# Shaping a minibinder against a bacterial GAF domain

The target is a bacterial protein containing a GAF domain. Its binding site is a mostly helical surface, where leucines and a methionine lie among histidines and charged side chains. Every structure and outcome here is a computed prediction, and none comes from an assay.

Target sequence: MSEIKISEHPSHEQLLAQLRALLQPGESLLTHMANMSSLLYWSLPDVNWVGFYLRDGETLHLGPFQGKPACTLIPVGNGVCGTAAREQRTMHVPDVHAFPGHIACDSASNAEVVVPVIHAGEVWGVLDVDSPIAGRFTEADVHLLEMAARLLEEHCASAAGRLFMLDKA

Starting binder, 75 residues: DPFVFTKEEIKEVSEAAFKDGFDAEMLEYAFALLDEIGENGEDVVEDAPEDAERARAYARLYEALERRYGRSRAQ

Structure prediction before any mutation:
């Protein structure tokens, strides 16, 4: 059996530097979310889903992601993602099967962290990260993901805070 | 003598270190301390590191916490 080489994954500090460098000013929020999902998915060991849901009224809609196909619509207040959106706070769930009202989009997921993306005092969307390993995420992992969301928020507030580049003036 | 860091203090200082010119040494140290904290948010008791690079990061974290919360280590 081959051994896994841990040193091949960046440290949290290195990953933050890579995320900041990846998010070029002037690019769309769609591009940023796609790139963030990809970098986090491939950089964090033992993660089987990374992606965003975008809020439209009382519903979260599936945005850019890496991993298997997922739920396309999640009501605000339902599941881990919906709870993070309603309560405007990070949800760190070491075992999703013990979470009341869990929405099982992928039966292989056992741990989940959901971080709200806030714009102008409102939840704009959520960053959702899943692992097949219960207890996978440490407080350092949660903090990393919170800082990743803060990076995206900076671009929500900038002049290029467009979701998509097509101008429909 | 040891200094007690709360999870919230470490997170606040690390966010500032990231925004205020990206202090890589302090960020690396902050993440290491967060890895030591259990999922219930316990404090970390930390002695000053002997390694010069880590000691500098520790000193910056200590000074940032002193400025923000008024804490100080006696001697």
């Amino acid at each position: 059996m081959s051994e896994i080489k841990i040193s091949e994954h960046p440290s949290h500090e290195q990953l933050l530097a890579q995320l900041r460098a990846l998010l070029q000013p002037g690019e769309s929020l769609l591009t940023h979310m796609a790139n963030m999902s990809s970098l986090l998915y491939w950089s964090l060991p033992d993660v089987n889903w990374v992606g965003f849901y975008l809020r439209d009224g009382e519903t979260l809609h599936l945005g850019p992601f890496q991993g298997k196909p997922a739920c396309t619509l999640i009501p605000v207040g339902n599941g881990v993602c919906g709870t993070a959106a309603r309560e405007q706070r990070t949800m760190h769930v070491p075992d999703v099967h013990a979470f009341p009202g869990h929405i099982a989009c992928d039966s292989a997921s056992n741990a989940e962290v959901v971080v709200p993306v806030i714009h102008a005092g409102e939840v704009w969307g959520v960053l959702d990260v899943d692992s097949p390993i219960a207890g996978r995420f440490t407080e350092a992992d949660v903090h990393l993901l919170e800082m990743a969301a803060r990076l995206l928020e900076e671009h929500c507030a900038s002049a290029a805070g467009r979701l998509f580049m097509l101008d429909k003036a | 003598d040891p200094f007690v860091f709360t999870k919230e203090e470490i997170k606040e200082v690390s966010e500032a270190a990231f925004k205020d010119g990206f202090d890589a040494e302090m960020l690396e140290y902050a993440f290491a301390l967060l890895d030591e904290i259990g999922e219930n948010g316990e404090d970390v008791v930390e002695d000053a590191p002997e390694d010069a690079e880590r000691a500098r990061a520790y000193a910056r974290l200590y000074e940032a916490l002193e400025r923000r919360y008024g804490r100080s280590r006696a001697q």

At the start, the binder's helix 1 lays F18 against the target's L16, R20, M147 and L151, while its helix 2 sets F31 and L34 beside the target's A140 and H143. Each mutant is built from the best design so far, the current lead, and compared with it.

## Helices 1 and 2

Do F31V, L34P and I37G give the target a stronger partner than the starting design?

Prediction: No, a far weaker one. In the lead, F31 rests on the target's H12, E13, L16, A140, H143 and L144, L34 meets E139, A140 and H143, and I37 only grazes E139. The mutant cannot be placed reliably. Valine offers less surface, and proline and glycine tend to destabilise helices, so any of these helix 2 replacements could contribute.

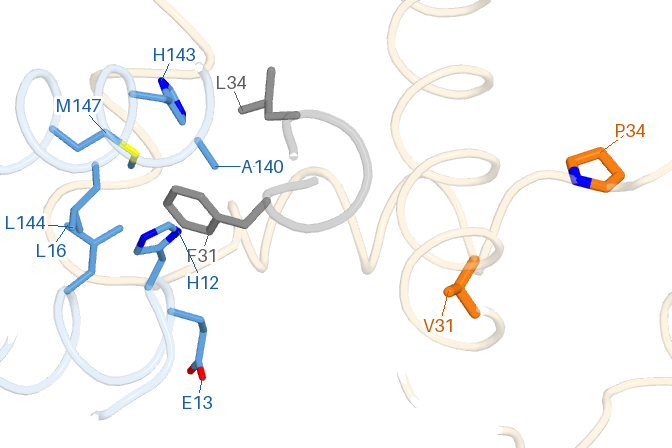
F31V and L34P overlaid on the earlier pose near the target's L16, A140 and H143, with old side chains gray, new ones orange and target residues blue. Only one of the repeated predictions is pictured each time, with dashes for its possible hydrogen bonds; a bond that most other predictions lack is treated as absent in the text.

What is the consequence for binding of K7N, F18W and A24N?

Prediction: Reduced binding. In the lead, K7 forms a salt bridge with the target's E139, F18 covers its hydrophobic patch, and A24 touches its E13. The mutant has no dependable pose. Asparagine cannot supply lysine's charge and tryptophan may be too bulky, but these effects cannot be separated.

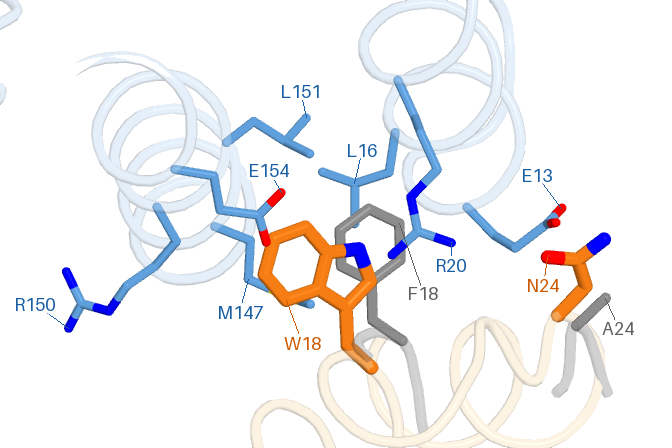
F18W and A24N with the target's E13, L16, R20, M147 and L151.

Should we expect K19Y, F31W and L34R to leave binding intact, or change it?

Prediction: Change it, much for the worse. K19, on helix 1, only brushes the target's E154 in the lead, whereas F31 and L34 are well seated. Again no trustworthy pose emerges. A larger ring and a charged arginine may fit poorly in those seats.

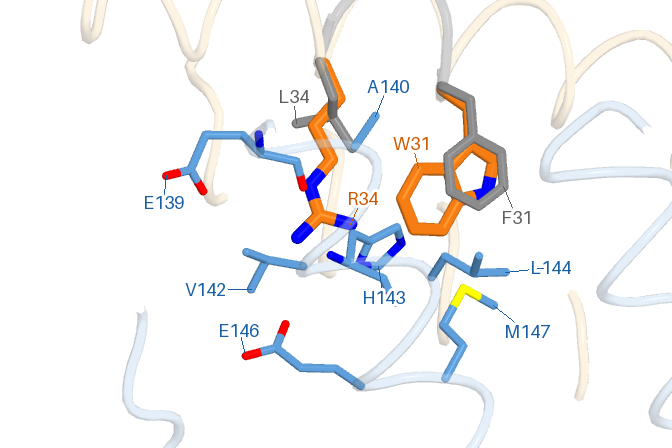
F31W and L34R overlaid on the earlier pose near the target's E139, A140, H143 and L144.

## The rim, the loop and helix 1

What would N40R do to the strength of binding, if anything?

Prediction: Probably strengthen it. Neither side chain at this helix 2 position makes lasting contact with the target. The binder's D35 gains a hydrogen bond to the backbone of the target's A140, so the effect may be indirect. N40R is carried forward.

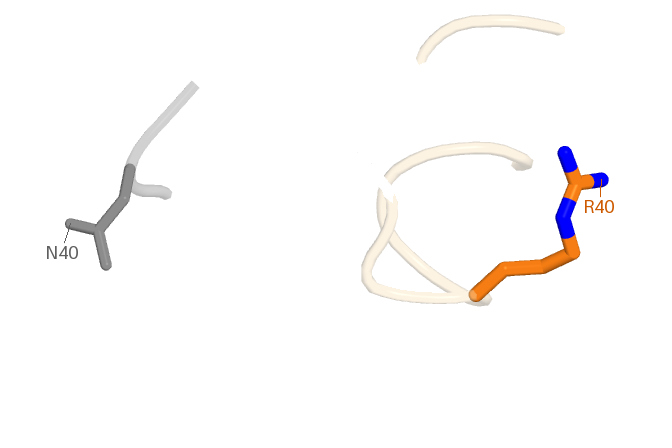
N40R, with the old binder overlaid on the new pose and no target residue near enough to show.

After F22G, how well does this binder bind?

Prediction: Probably about as well as before. F22, in the loop between helices 1 and 2, leans on the target's E13 and A17, while glycine merely grazes R20. The binder's E15 also settles against the target's R150. The ring appears dispensable, but the lead is unchanged.

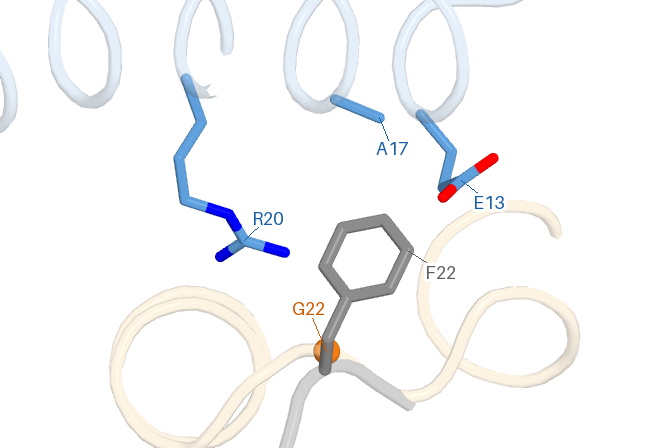
F22G with the target's E13, A17 and R20.

Suppose we swap in E15P, F22Y and F31L. Is that an upgrade?

Prediction: No, a large downgrade. In the lead, E15 lightly touches the target's H143, M147 and R150, F22 meets E13 and A17, and F31 occupies its central seat. The mutant's position is uncertain. Proline may distort helix 1, and leucine may not fill the space of the F31 ring.

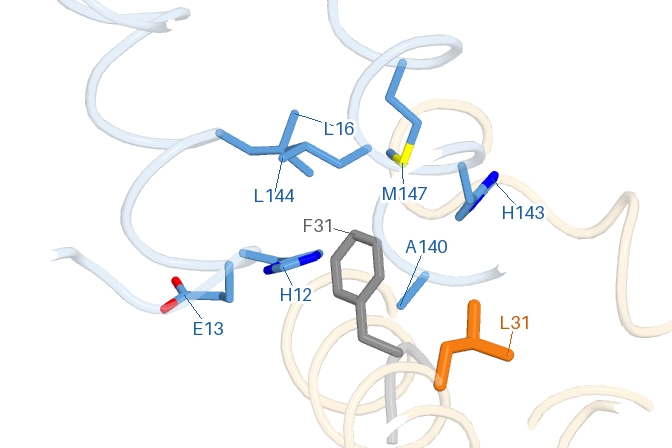
F31L overlaid on the earlier pose near the target's H12, L16, H143 and L144.

Do E15T, K19L and F22G make a stronger partner than the current lead?

Prediction: Yes, a stronger partner. T15 sits against the target's R150, where glutamate made only glancing contact. L19 reaches R150, L151 and E154, whereas lysine just brushed E154. G22 again trades E13 and A17 for a light touch on R20, and the binder's F31 picks up the target's M147.

Since F22G alone changes little, the gain probably comes from helix 1. Leucine suits the target's L151 and the nonpolar stems of its charged neighbours. All three replacements are carried forward.

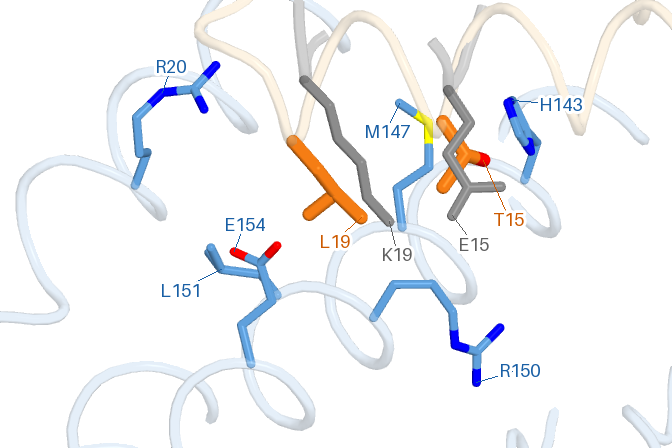
E15T and K19L with the target's M147, R150, L151 and E154.

## Helix 3 and the tail

What does R56E mean for binding?

Prediction: Essentially unaltered binding. This helix 3 position has no persistent target contact with either charge, which may be why reversing it matters little. The lead stays.

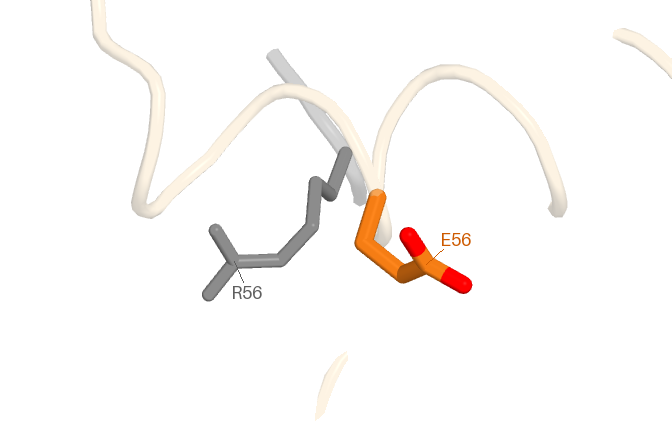
R56E, with no target residue close enough to show.

Do Y58R, Y69L and G70R leave binding intact, or change it?

Prediction: Leave it about intact. These positions, in helix 3 and the following loop, make no steady target contact before or after. The binder's L34 gains contact with the target's A140, F31 loses M147, and D35 loses its hydrogen bonds to T138 and A140. Those shifts make little net difference, and the lead stays.

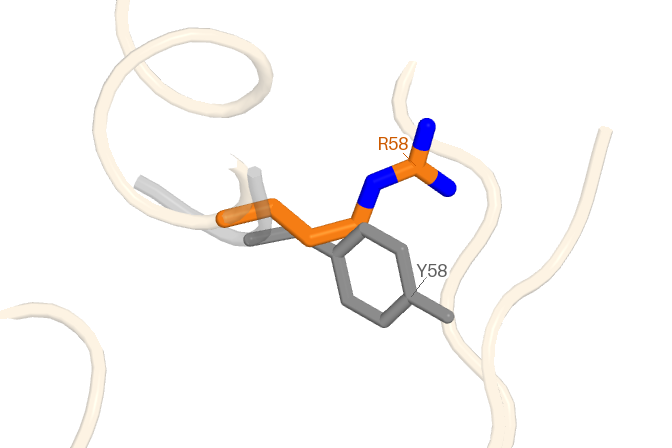
Y58R, with no target residue within drawing range.

## The polar edge and the hydrophobic patch

What would you expect K7R, T15H and D35N to do to binding strength?

Prediction: Probably weaken it. R7 keeps the salt bridge to the target's E139, and H15 still meets R150. N35 retains the hydrogen bond to T138 but loses aspartate's hold on A140. Elsewhere, the binder's L34 gains A140, K11 loses its salt bridge to E146, and L19 slips off R150 and L151. The larger histidine may disturb its helix 1 neighbours, though it is not tested alone.

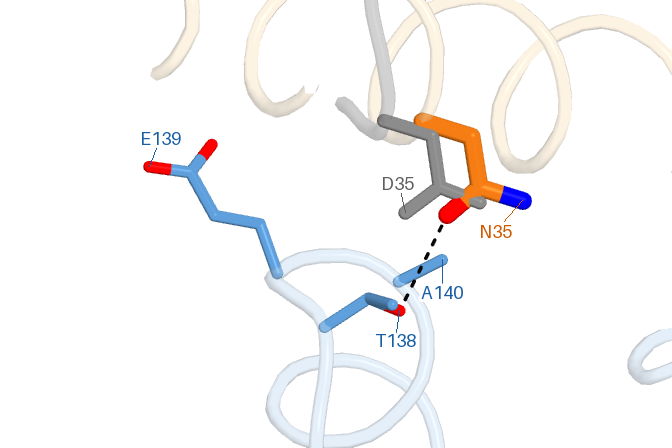
D35N with the target's T138, E139 and A140.

With K7R, F18L and D35S in place, how well does the binder bind?

Prediction: Probably less well than before. R7 again pairs with the target's E139. L18 keeps L16, M147 and L151 but loses both the packing and the backbone hydrogen bond with R20. S35 only grazes A140, giving up aspartate's hydrogen bonds to it and T138. Shorter reach at either position could explain the decline.

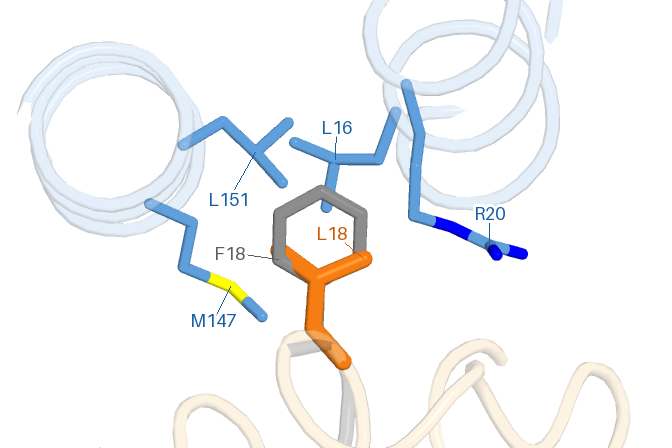
F18L with the target's L16, R20, M147 and L151.

Would swapping in K7H, F18L and L19W be an upgrade?

Prediction: No, a steep downgrade. Histidine, usually uncharged, loses the salt bridge and scarcely reaches the target's E139. L18 again lets go of R20. W19 meets R150 and E154 but misses L151, so greater bulk does not guarantee a closer fit. These losses plausibly add up.

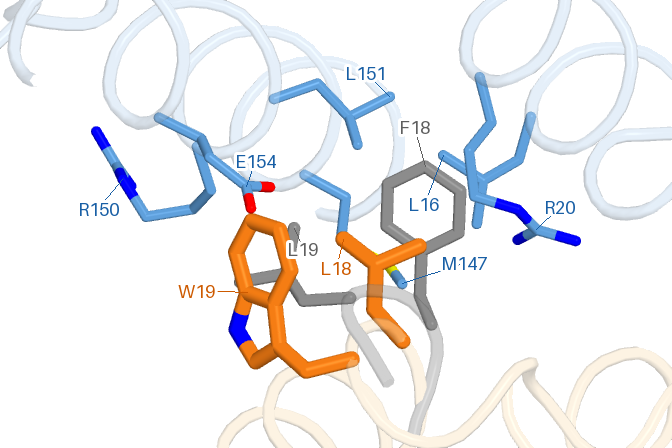
F18L and L19W with the target's L16, R20, R150, L151 and E154.

## The periphery and the centre

Do D1N, V44T and A64R give the target a stronger partner?

Prediction: Yes, a stronger one. These positions lie at the binder's N-terminus, in strand 2 and in helix 3, and none holds onto the target before or after. The contacts do not explain the gain. All three replacements are carried forward.

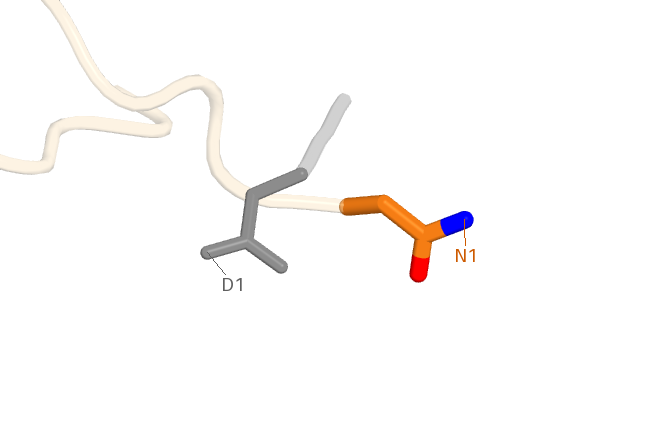
D1N, with the old binder overlaid on the new pose and no target residue near enough to show.

How would you sum up the effect of A52G, R68E and S72L?

Prediction: Largely unaltered binding. Old and new side chains, in helix 3 and the tail, all lack steady target contacts. The binder's T15 gains contact with the target's M147, without evident benefit. The lead stays.

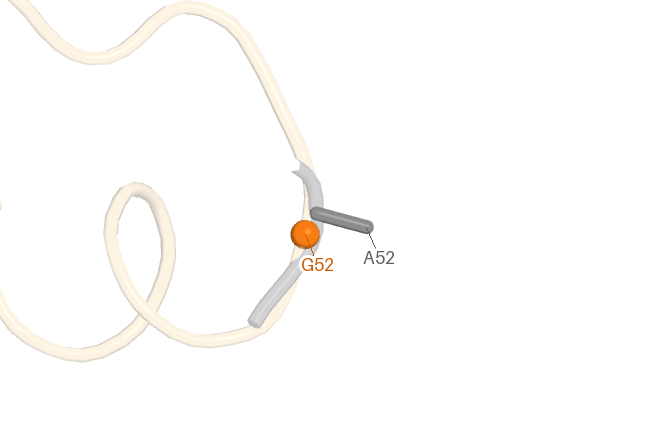
A52G, with no target residue close enough to draw.

Should K7Q, L19K and F31M leave binding intact, or change it?

Prediction: Change it, greatly for the worse. Neutral Q7 loses the salt bridge and hardly touches the target's E139. K19 keeps E154 but abandons R150 and L151. M31 preserves most of phenylalanine's contacts but loses L16. The binder's L27 also leaves E13, while T15 gains M147 and D35 gains packing against A140. Lost charge pairing and poorer hydrophobic coverage probably both contribute, and the lead stays.

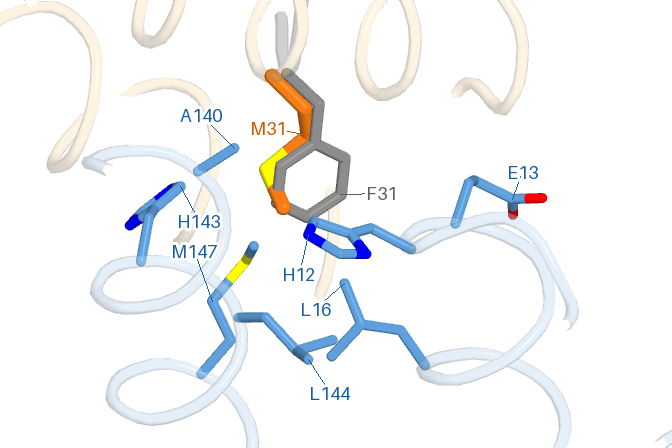
F31M with the target's H12, L16, H143, L144 and M147.

## The interface as a whole

The best design carries D1N, E15T, K19L, F22G, N40R, V44T and A64R. It is predicted to bind far better than the start, with a confidently modelled interface.

Final binder: NPFVFTKEEIKEVSTAAFLDGGDAEMLEYAFALLDEIGERGEDTVEDAPEDAERARAYARLYERLERRYGRSRAQ

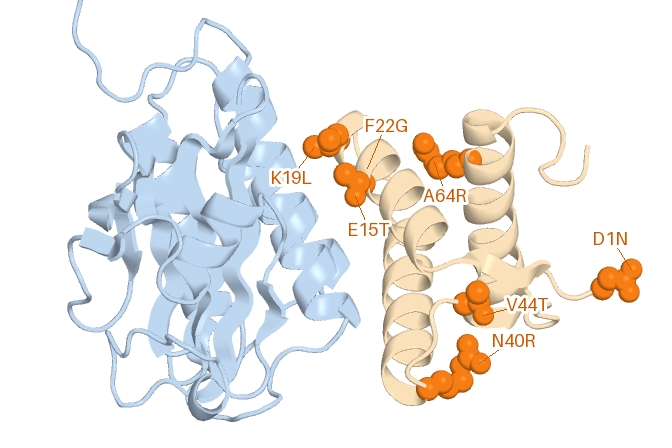
The final complex, with the target pale blue, the binder pale orange and the side chains that differ from the start as orange spheres.

So what does this target want? The predictions favor a hydrophobic centre on the binder: F18 over the target's L16, R20, M147 and L151, F31 among H12, L16, A140, H143, L144 and M147, and L34 beside A140 and H143. A compact T15 and a nonpolar L19 extend this surface toward R150 and L151, while position 22 needs no ring.

Around that centre, they favor positive charges at binder positions 7 and 11, facing the target's E139 and E146, and hydrogen bonds from S14 to H143 and from D35 to T138, though one mutant loses the latter at no net cost.

They disfavor proline in the contacting helices, loss of charge at position 7, and either larger or smaller substitutes for F18 and F31. Each of these is tried only alongside other replacements, so the individual costs remain inferences.